Researcher: How does a small protein hold on to a surface where greasy side chains lie among charges of both signs? That is the problem at this site on bacterial FabG, the 3-oxoacyl-[acyl-carrier-protein] reductase.

The target sequence is: MELGIKGKRAVVTGAGQGIGRETALVLAQEGAVVCVSDINDSRGKETVEEICGRGGTGIYIHADVGVPEEIKHLFRTAAERLGSVDILINNAAISPKVPFEDIPLEQLEQVLRVNLMGAFLCAQEAAAQMKEKRWGRIISLASMAGRFGANKSGAHYAATKAGIVGMTLSLAKTLGPYNITVNCVSPGRINTELTRVLPQKVQNEICSQIPLGRIGEPSEVASVIAFLASEQASYVSGSCVDVLGGYIA

The starting minibinder, 66 residues long, is: MYTEEEFDAIFREQHDRLFDVMIEDGVATEEDYDEVFDALYDFVYDKAMNDPDFDLENIPSYYGPY

The two are predicted to dock like this:
């Protein structure tokens, strides 16, 4: 299947690691010109180096999506260097682990700013550019936490990820007249660098709770995102795609 | 840059919160505490020493996104 995104310009937030990094790599491999955005400069630049080392095209732009002026700078600079944005991947997020009773107001505000306000403001910037050319893809990362709730230490994270689903549904309606599709993806348990250093006994127990018998890979989520970004997904809008390995909590 | 005392205090708090999540999720028991602590300490220490942008106050979850 041809994805039809060669030459499309993509912005991926939080692209220095994990799902964001793998998504940037996949989009670039399919011929998109990728803006890698992150707050971690060294990891963001490493992602661009890997894109370029594989024969793709990418640039790095620093942005804290919790800061509205940095979002404006991100999209202005991306448009100047790459041309107007075709694909937005709202991947940047934070998930501090604090029991519900102990979550400080300042931390709640920060989680809301990064995970929800940031995604919303990025969508506003991208949509303005997409409307002019009447083509666009907005894909936001939700989470199984937003769908089924989080453990005792993730209430604020879960709230923002449920908010992403609501935002997706509304924007699909609003932006559809401009030929812009808007979707989200809800991953479940996906490997991180930290997962891989855990004792084997703990890793085995994590796997045993998942019907597919294994933890998902960031690349497996990235493949779903790449399909939603493709020309072939032109009628998919207003959807939240679960990538759970069957782990329906 | 963290002093050893600063690092150890912050790490222990972050680890213990994450370990409580592992217990709640049923993927670890109290018997696993020391082995998990040691593995995470080595990993996080290496990250803190080699990544100038690493945020010790926000270490990644043992799986993500959650």
């Amino acid at each position: 299947m041809e994805l039809g995104i060669k030459g499309k310009r993509a912005v991926v937030t939080g692209a220095g690691q994990g799902i964001g990094r793998e998504t940037a790599l996949v989009l670039a491999q399919e011929g998109a010109v990728v803006c890698v955005s992150d707050i971690n400069d060294s990891r963001g630049k490493e992602t661009v180096e890997e894109i370029c080392g594989r024969g793709g095209t990418g640039i790095y732009i620093h942005a804290d999506v919790g800061v509205p002026e940095e979002i404006k700078h991100l999209f202005r600079t991306a448009a100047e260097r790459l041309g107007s944005v075709d694909i937005l991947i709202n991947n940047a997020a934070i998930s501090p682990k604090v029991p519900f009773e102990d979550i400080p107001l300042e931390q709640l505000e920060q989680v809301l700013r990064v995970n929800l306000m940031g995604a919303f403001l990025c969508a506003q910037e991208a949509a303005a550019q997409m409307k002019e050319k009447r083509w666009g893809r907005i894909i936001s990362l939700a989470s199984m936490a937003g769908r089924f709730g989080a453990n005792k230490s993730g209430a604020h994270y879960a709230a923002t990820k449920a908010g992403i689903v609501g935002m997706t549904l509304s924007l699909a309606k609003t932006l559809g007249p401009y030929n812009i599709t808007v979707n989200c993806v809800s991953p479940g348990r996906i490997n991180t660098e930290l997962t891989r250093v855990l004792p084997q006994k703990v890793q085995n127990e994590i796997c045993s709770q998942i019907p597919l018998g294994r933890i998902g890979e960031p690349s497996e989520v990235a493949s779903v995102i790449a399909f939603l970004a493709s020309e072939q997904a032109s009628y998919v809008s207003g959807s939240c795609v679960d990538v759970l390995g069957g782990y329906i909590a | 840059m963290y002093t050893e005392e600063e690092f150890d205090a912050i790490f222990r708090e972050q680890h213990d919160r994450l370990f409580d999540v592992m217990i709640e999720d049923g993927v670890a028991t109290e018997e696993d505490y020391d082995e998990v602590f040691d593995a995470l300490y080595d990993f996080v220490y290496d990250k803190a020493m080699n990544d100038p942008d690493f945020d010790l106050e926000n270490i990644p979850s043992y799986y993500g996104p959650y």

Modeller: All structures and outcomes here are computed rather than measured. Initially, the binder's helices cover the target's Leu194, Val197, Leu198 and Pro199, with salt bridges nearby. Each candidate is compared with the reference, meaning the best design so far.

Researcher: Could mutating the binder's phenylalanine 43 to methionine cost it some grip?

Modeller: No, the predicted grip stays about the same. From the second helix, methionine still reaches the target's Leu194 and Val197, though it loses Glu193. Keeping the hydrophobic contacts may be enough. The starting design remains the reference.

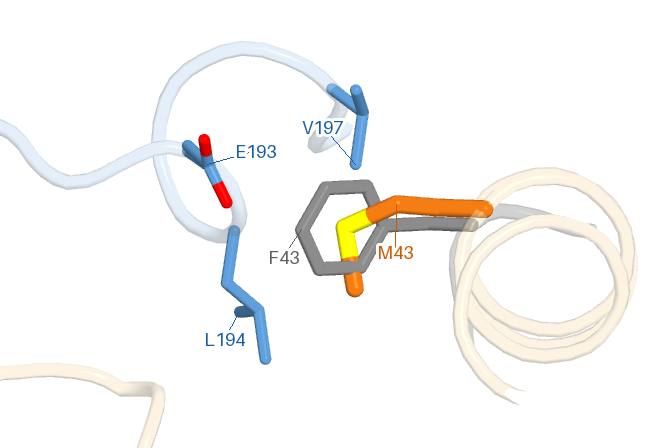
Phenylalanine 43 to methionine, with the old side chain gray, the new one orange, and target residues Glu193, Leu194 and Val197 blue. Each close-up shows one of several predicted models, with close polar atoms joined by dashes; the text follows the consensus of the predictions, so the two can differ.

Researcher: True or false: valine 21 to leucine would favor binding.

Modeller: False; predicted binding is essentially unaffected. This first-helix position adds the target's Lys97, Lys152 and Ser153 to its contact with Asn151. However, binder Leu18 and Met22 lose target Leu194 and Leu198, possibly cancelling the gain. Valine stays.

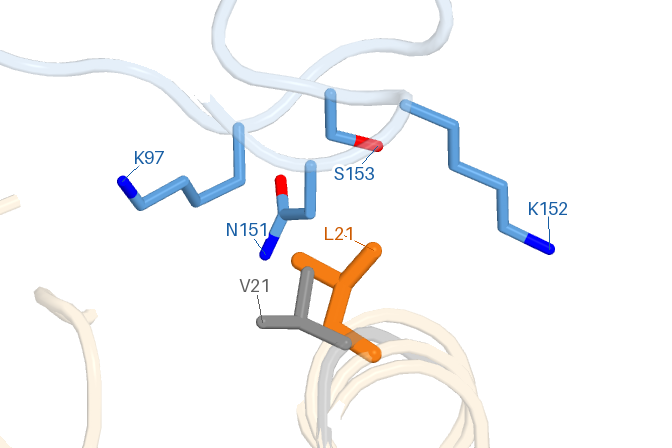
Valine 21 to leucine, with target Lys97, Asn151, Lys152 and Ser153.

Researcher: How would you categorise valine 27 to proline together with asparagine 58 to phenylalanine?

Modeller: Strongly affinity-reducing in the prediction, so both loop mutations are dropped. Proline keeps the target's Glu205 and Ile206 but loses Val202, and neighbouring binder Gly26 loses its backbone hydrogen bond to target Gln209. Position 58 only grazes the target before and after. Proline's rigidity may distort its loop, but neither mutation is isolated.

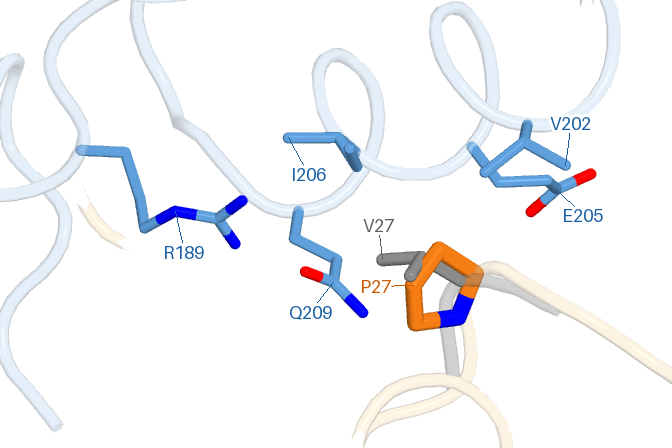
Valine 27 to proline, with target Val202, Glu205, Ile206 and Gln209.

Researcher: Would a candidate with aspartate 53 to tyrosine and isoleucine 59 to leucine be preferred over the reference?

Modeller: Yes, it is predicted to bind better and becomes the reference. The binder's loop residue Asp53 sits near a like charge, target Asp41. Tyrosine removes that pairing, still hydrogen-bonds to Asp41, and lies against target Ile39 as well as Asn40. Leu59, in the binder's third helix, merely brushes target Lys97. Less repulsion and broader packing are plausible reasons, though the credit belongs to the pair.

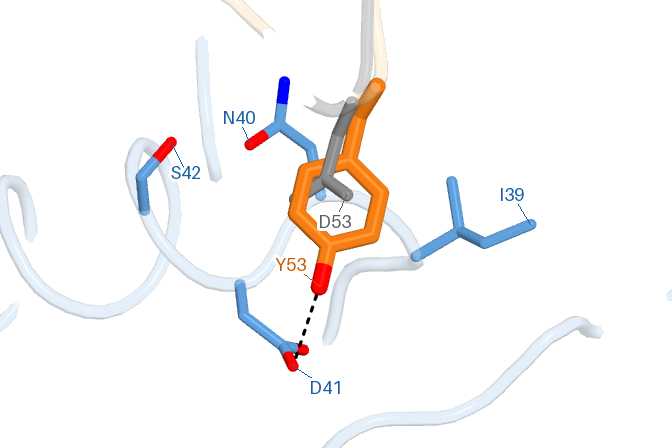
Aspartate 53 to tyrosine, with target Ile39, Asn40, Asp41 and Ser42.

Researcher: Give a verdict on arginine 17 to tyrosine plus proline 65 to tyrosine: tighter, looser or the same?

Modeller: About the same, as modelled, so neither is kept. Position 17 gives up faint contact with target Lys97 and Val98. In the binder's tail, position 65 trades target Pro187 for Ile19 and Ile190. Hydrogen bonds elsewhere come and go, with no apparent net benefit.

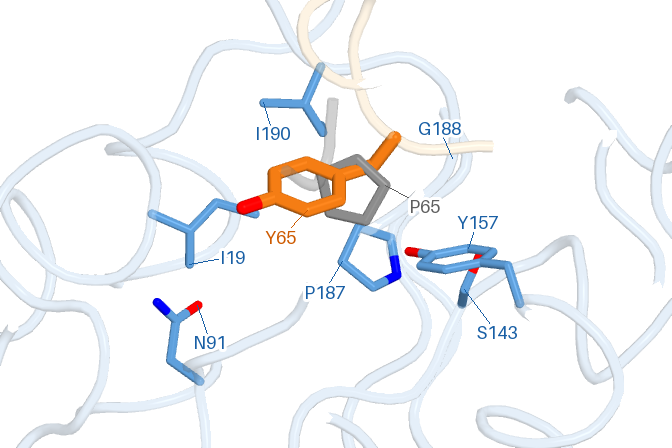
Proline 65 to tyrosine, with target residues including Ile19, Pro187 and Ile190.

Researcher: Is alanine 39 to serine favorable or unfavorable for binding?

Modeller: Neither; it looks neutral in the prediction. This second-helix alanine only skims target Val197, and serine skims Val197 and Pro199. The hydroxyl seems to have little to do, and alanine stays.

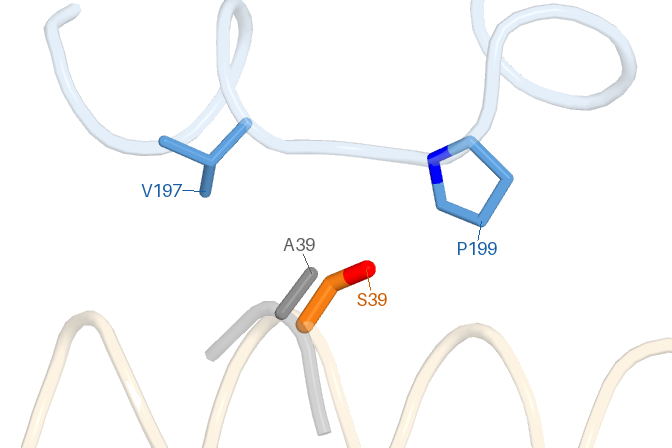
Alanine 39 to serine, with target Val197 and Pro199.

Researcher: Could glutamate 24 to aspartate loosen the binder's hold?

Modeller: No, the computed hold is much as before. The shorter first-helix residue loses target Asn151 but still hydrogen-bonds to the backbone of Lys152, perhaps the more useful interaction. The reference stands.

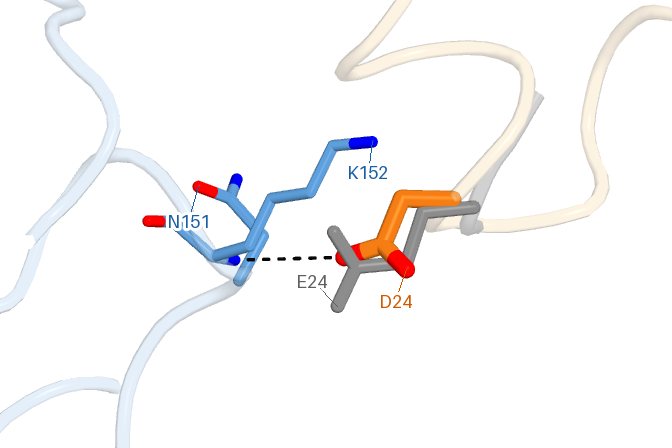
Glutamate 24 to aspartate, with target Asn151 and Lys152.

Researcher: True or false: arginine 17 to alanine would favor binding.

Modeller: False; expected binding hardly changes, so arginine stays. From the first helix it makes only glancing contact with target Lys97 and Val98, and alanine still grazes Lys97. There seems to be little to lose here.

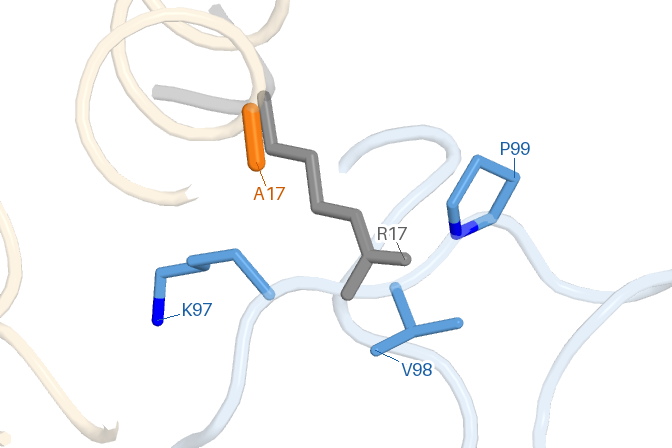
Arginine 17 to alanine, with target Lys97, Val98 and Pro99.

Researcher: Is glycine 64 to methionine affinity-enhancing, affinity-reducing or neutral?

Modeller: Affinity-enhancing, by prediction, and this becomes the reference. In the binder's tail, glycine makes a backbone hydrogen bond with target Ile190. Methionine's backbone bonds to target Lys97 instead, and the residue rests against Arg189. Other contacts shift too: binder Tyr62 swaps a hydrogen bond to target Arg189 for a backbone bond to Thr192, and binder Ala39 meets target Pro199. The gain may reflect both added packing and a resettled tail.

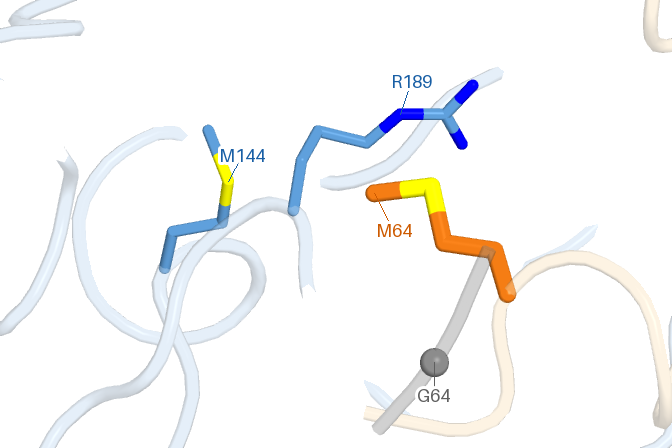
Glycine 64 to methionine, with the old binder laid onto the new pose beside target Met144 and Arg189.

Researcher: On this reference, would alanine 39 to serine be preferred?

Modeller: No; neither version is predicted to bind better. Both small side chains lie against target Pro199, so the hydroxyl again appears to add nothing. Alanine remains.

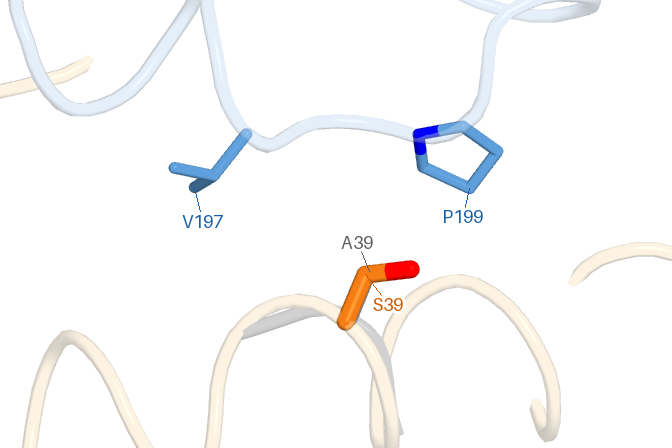
Alanine 39 to serine, beside target Val197 and Pro199.

Researcher: What is the verdict on phenylalanine 43 to tyrosine?

Modeller: Looser predicted binding, so it is dropped. The ring keeps target Glu193, Leu194 and Val197 and gains a hydrogen bond to Glu193. Yet alongside gains elsewhere, binder Ala39, Pro60 and Tyr62 lose their respective links to target Pro199, Lys97 and Thr192. Accommodating the hydroxyl may shift the binder, or stripping water from it may cost more than the bond repays.

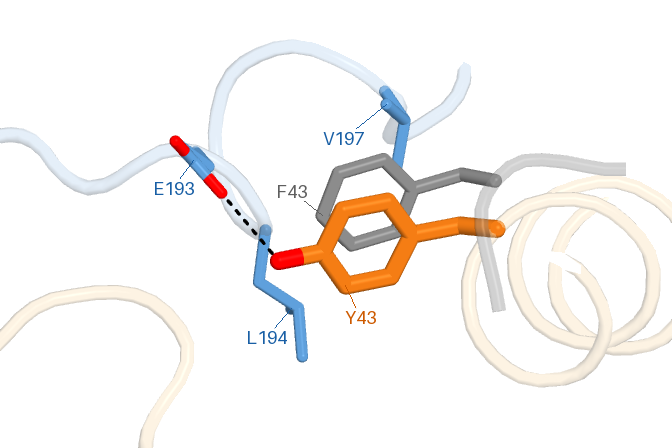
Phenylalanine 43 to tyrosine, with target Glu193, Leu194 and Val197.

Researcher: State whether phenylalanine 43 to tyrosine with phenylalanine 54 to tyrosine is favorable or unfavorable.

Modeller: Very unfavorable, as computed, and neither is kept. Tyr43 again bonds to target Glu193, and the same links elsewhere disappear. Loop position 54 goes from no steady contact to brushing target Asn40, which does not explain the larger loss.

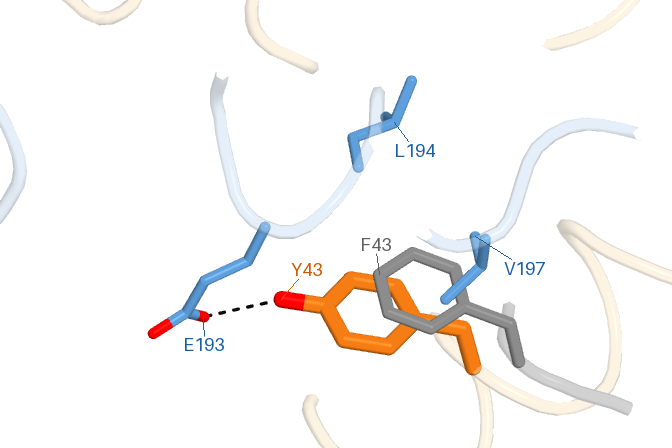
Phenylalanine 43 to tyrosine, beside target Glu193, Leu194 and Val197.

Researcher: Could alanine 39 to phenylalanine cost the binder some grip?

Modeller: Yes, the modelled grip loosens greatly, so alanine stays. The ring keeps target Pro199 and adds Leu198, so the contacts alone do not account for it. Since serine is tolerated, I infer that this position has room only for something small.

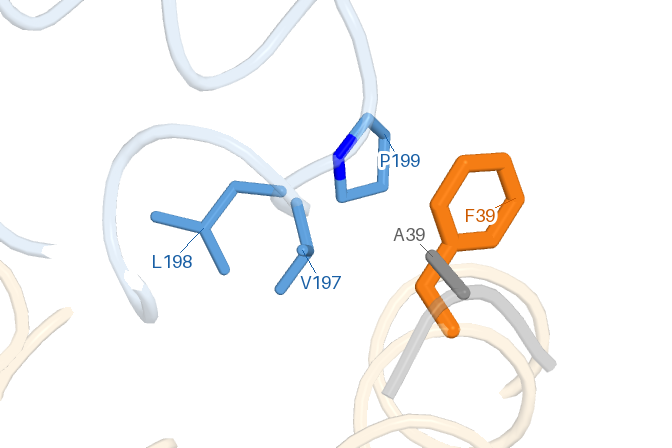
Alanine 39 to phenylalanine, with target Val197, Leu198 and Pro199.

Researcher: True or false: lysine 47 to glutamine would favor binding.

Modeller: False; predicted binding is about level. This second-helix lysine forms a salt bridge with target Glu193 but sits near the target's positive Arg43. Glutamine gives up the bridge and hydrogen-bonds to Arg43, which also gains a salt bridge with binder Asp51. These changes may balance, and lysine is retained.

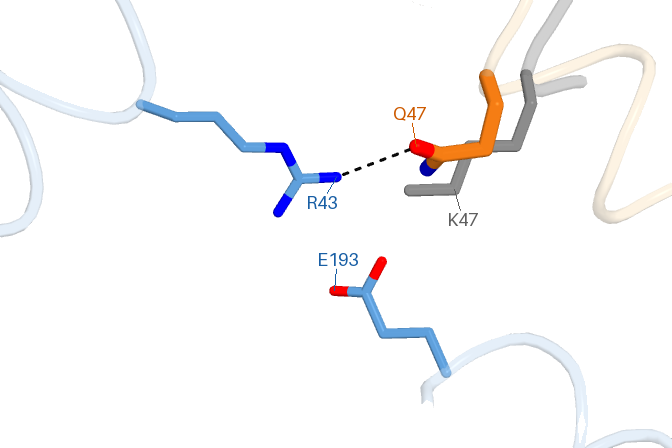
Lysine 47 to glutamine, with target Arg43 and Glu193.

Researcher: Categorise alanine 39 to serine combined with phenylalanine 43 to tyrosine.

Modeller: Sharply affinity-reducing in the prediction; the reference stands. Tyr43 bonds to target Glu193, while position 39 now only skims target Val197 and Pro199. Binder Tyr62 loses both Thr192 and Leu194 on the target. Serine is neutral alone, yet the pair fares worse than tyrosine alone, suggesting that these positions, a helical turn apart, influence each other.

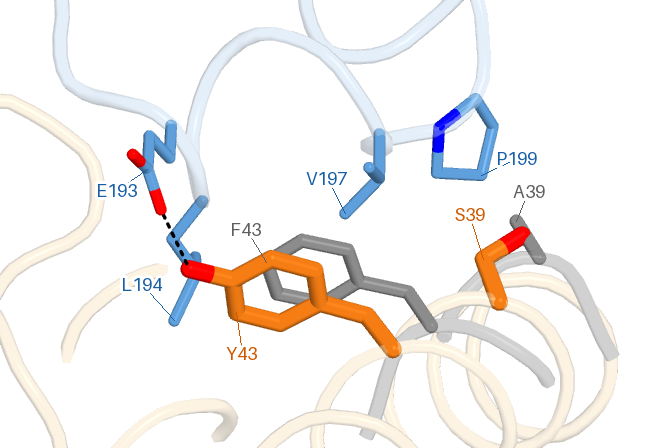
Phenylalanine 43 to tyrosine and alanine 39 to serine, with target Glu193, Leu194, Val197 and Pro199.

Researcher: Would tyrosine 63 to phenylalanine be preferred for engaging the target?

Modeller: No; the two are expected to bind similarly, so tyrosine stays. This third-helix ring loses its hydrogen bond and packing with target Arg189 but keeps Leu194 and Leu198. Its backbone now bonds to target Lys97, and binder Asp25 pairs with Arg189, which may compensate.

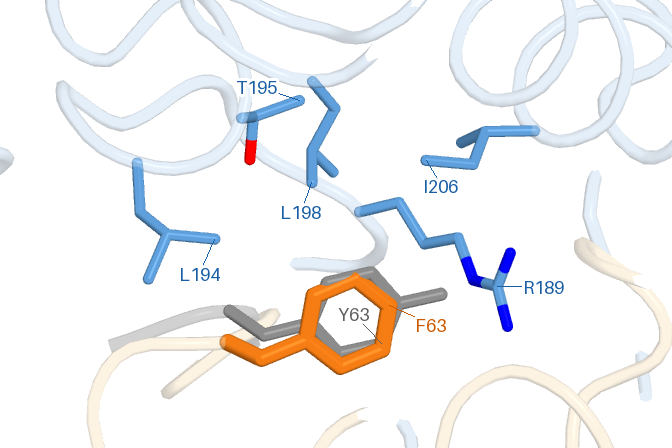
Tyrosine 63 to phenylalanine, with target residues including Arg189, Leu194 and Leu198.

Researcher: Tighter, looser or the same for valine 36 to isoleucine plus phenylalanine 43 to tyrosine?

Modeller: Looser, by prediction, and both are dropped. Isoleucine, in the second helix, keeps target Pro199 and adds Val202. Tyr43 makes its bond to target Glu193, with the same losses elsewhere as when it comes alone. The extra packing apparently cannot offset them.

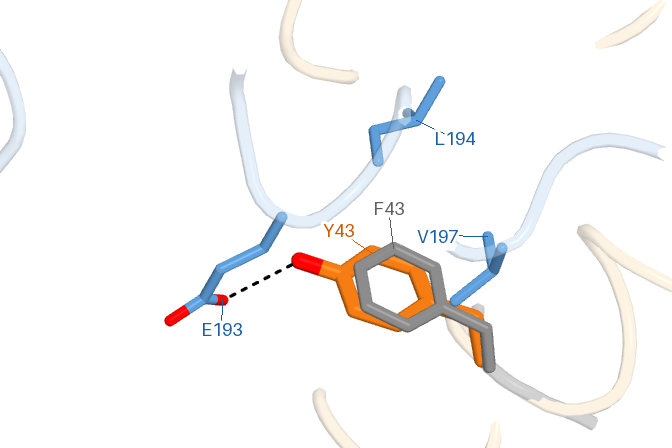
Phenylalanine 43 to tyrosine, near target Glu193, Leu194 and Val197.

Researcher: Is aspartate 25 to threonine with methionine 64 to tyrosine favorable or unfavorable?

Modeller: Unfavorable, as modelled, so neither is adopted. Position 25, in the first helix, loses its charge but keeps its backbone bond to target Gln209. Position 64 keeps its backbone bond to target Lys97 but moves from Arg189 to Asn151, and binder Tyr66 loses a hydrogen bond to target Ile19. The ring may suit the tail less well than flexible methionine, though either mutation could be responsible.

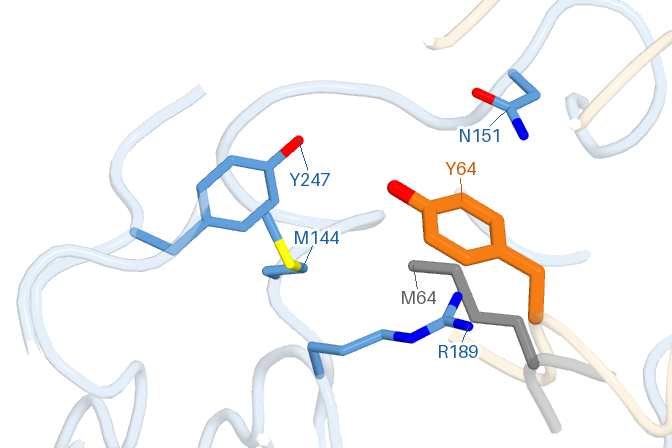
Methionine 64 to tyrosine, with target Met144, Asn151, Arg189 and Tyr247.

Researcher: Which design comes out best overall?

Modeller: The one carrying aspartate 53 to tyrosine, isoleucine 59 to leucine and glycine 64 to methionine. It is predicted to bind far better than the start, with a confidently modelled interface.

Its sequence is: MYTEEEFDAIFREQHDRLFDVMIEDGVATEEDYDEVFDALYDFVYDKAMNDPYFDLENLPSYYMPY

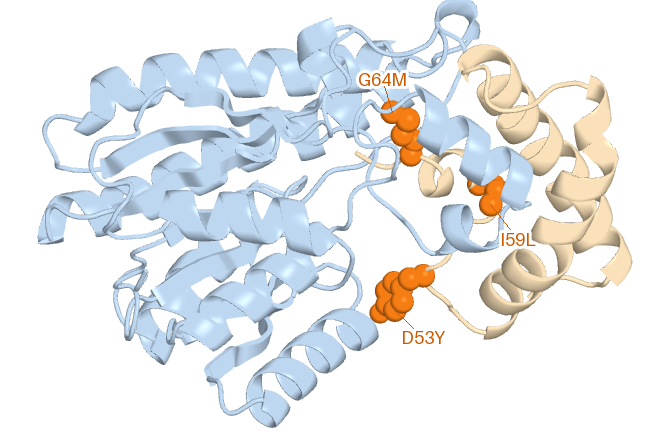
The final complex, with the target pale blue, the binder pale orange and the side chains that differ from the start as orange spheres.

Researcher: What does this target want from a binder?

Modeller: The predictions favor hydrophobic cover over the target's Leu194, Val197, Leu198 and Pro199, supplied by binder Leu18, Met22, Val36, Ala39, Leu40, Phe43, Tyr62 and Tyr63. Position 43 suits phenylalanine or methionine, 39 should stay small, and the ring at 63 can do without its hydroxyl. Beside this patch, binder Val27 meets target Val202 and Ile206, and binder Asp32 pairs with target Lys201.

They also favor methionine at 64 against target Arg189, and an uncharged aromatic at 53 near target Asp41, the latter seen only together with Leu59. Binder positions 17, 21, 24 and 47 tolerate the substitutions tried without benefiting.

The predictions argue against tyrosine at 43, bulk at 39, proline at 27 paired with phenylalanine at 58, and threonine at 25 paired with tyrosine at 64. An added hydrogen bond or contact has to be weighed against what the rest of the interface gives up.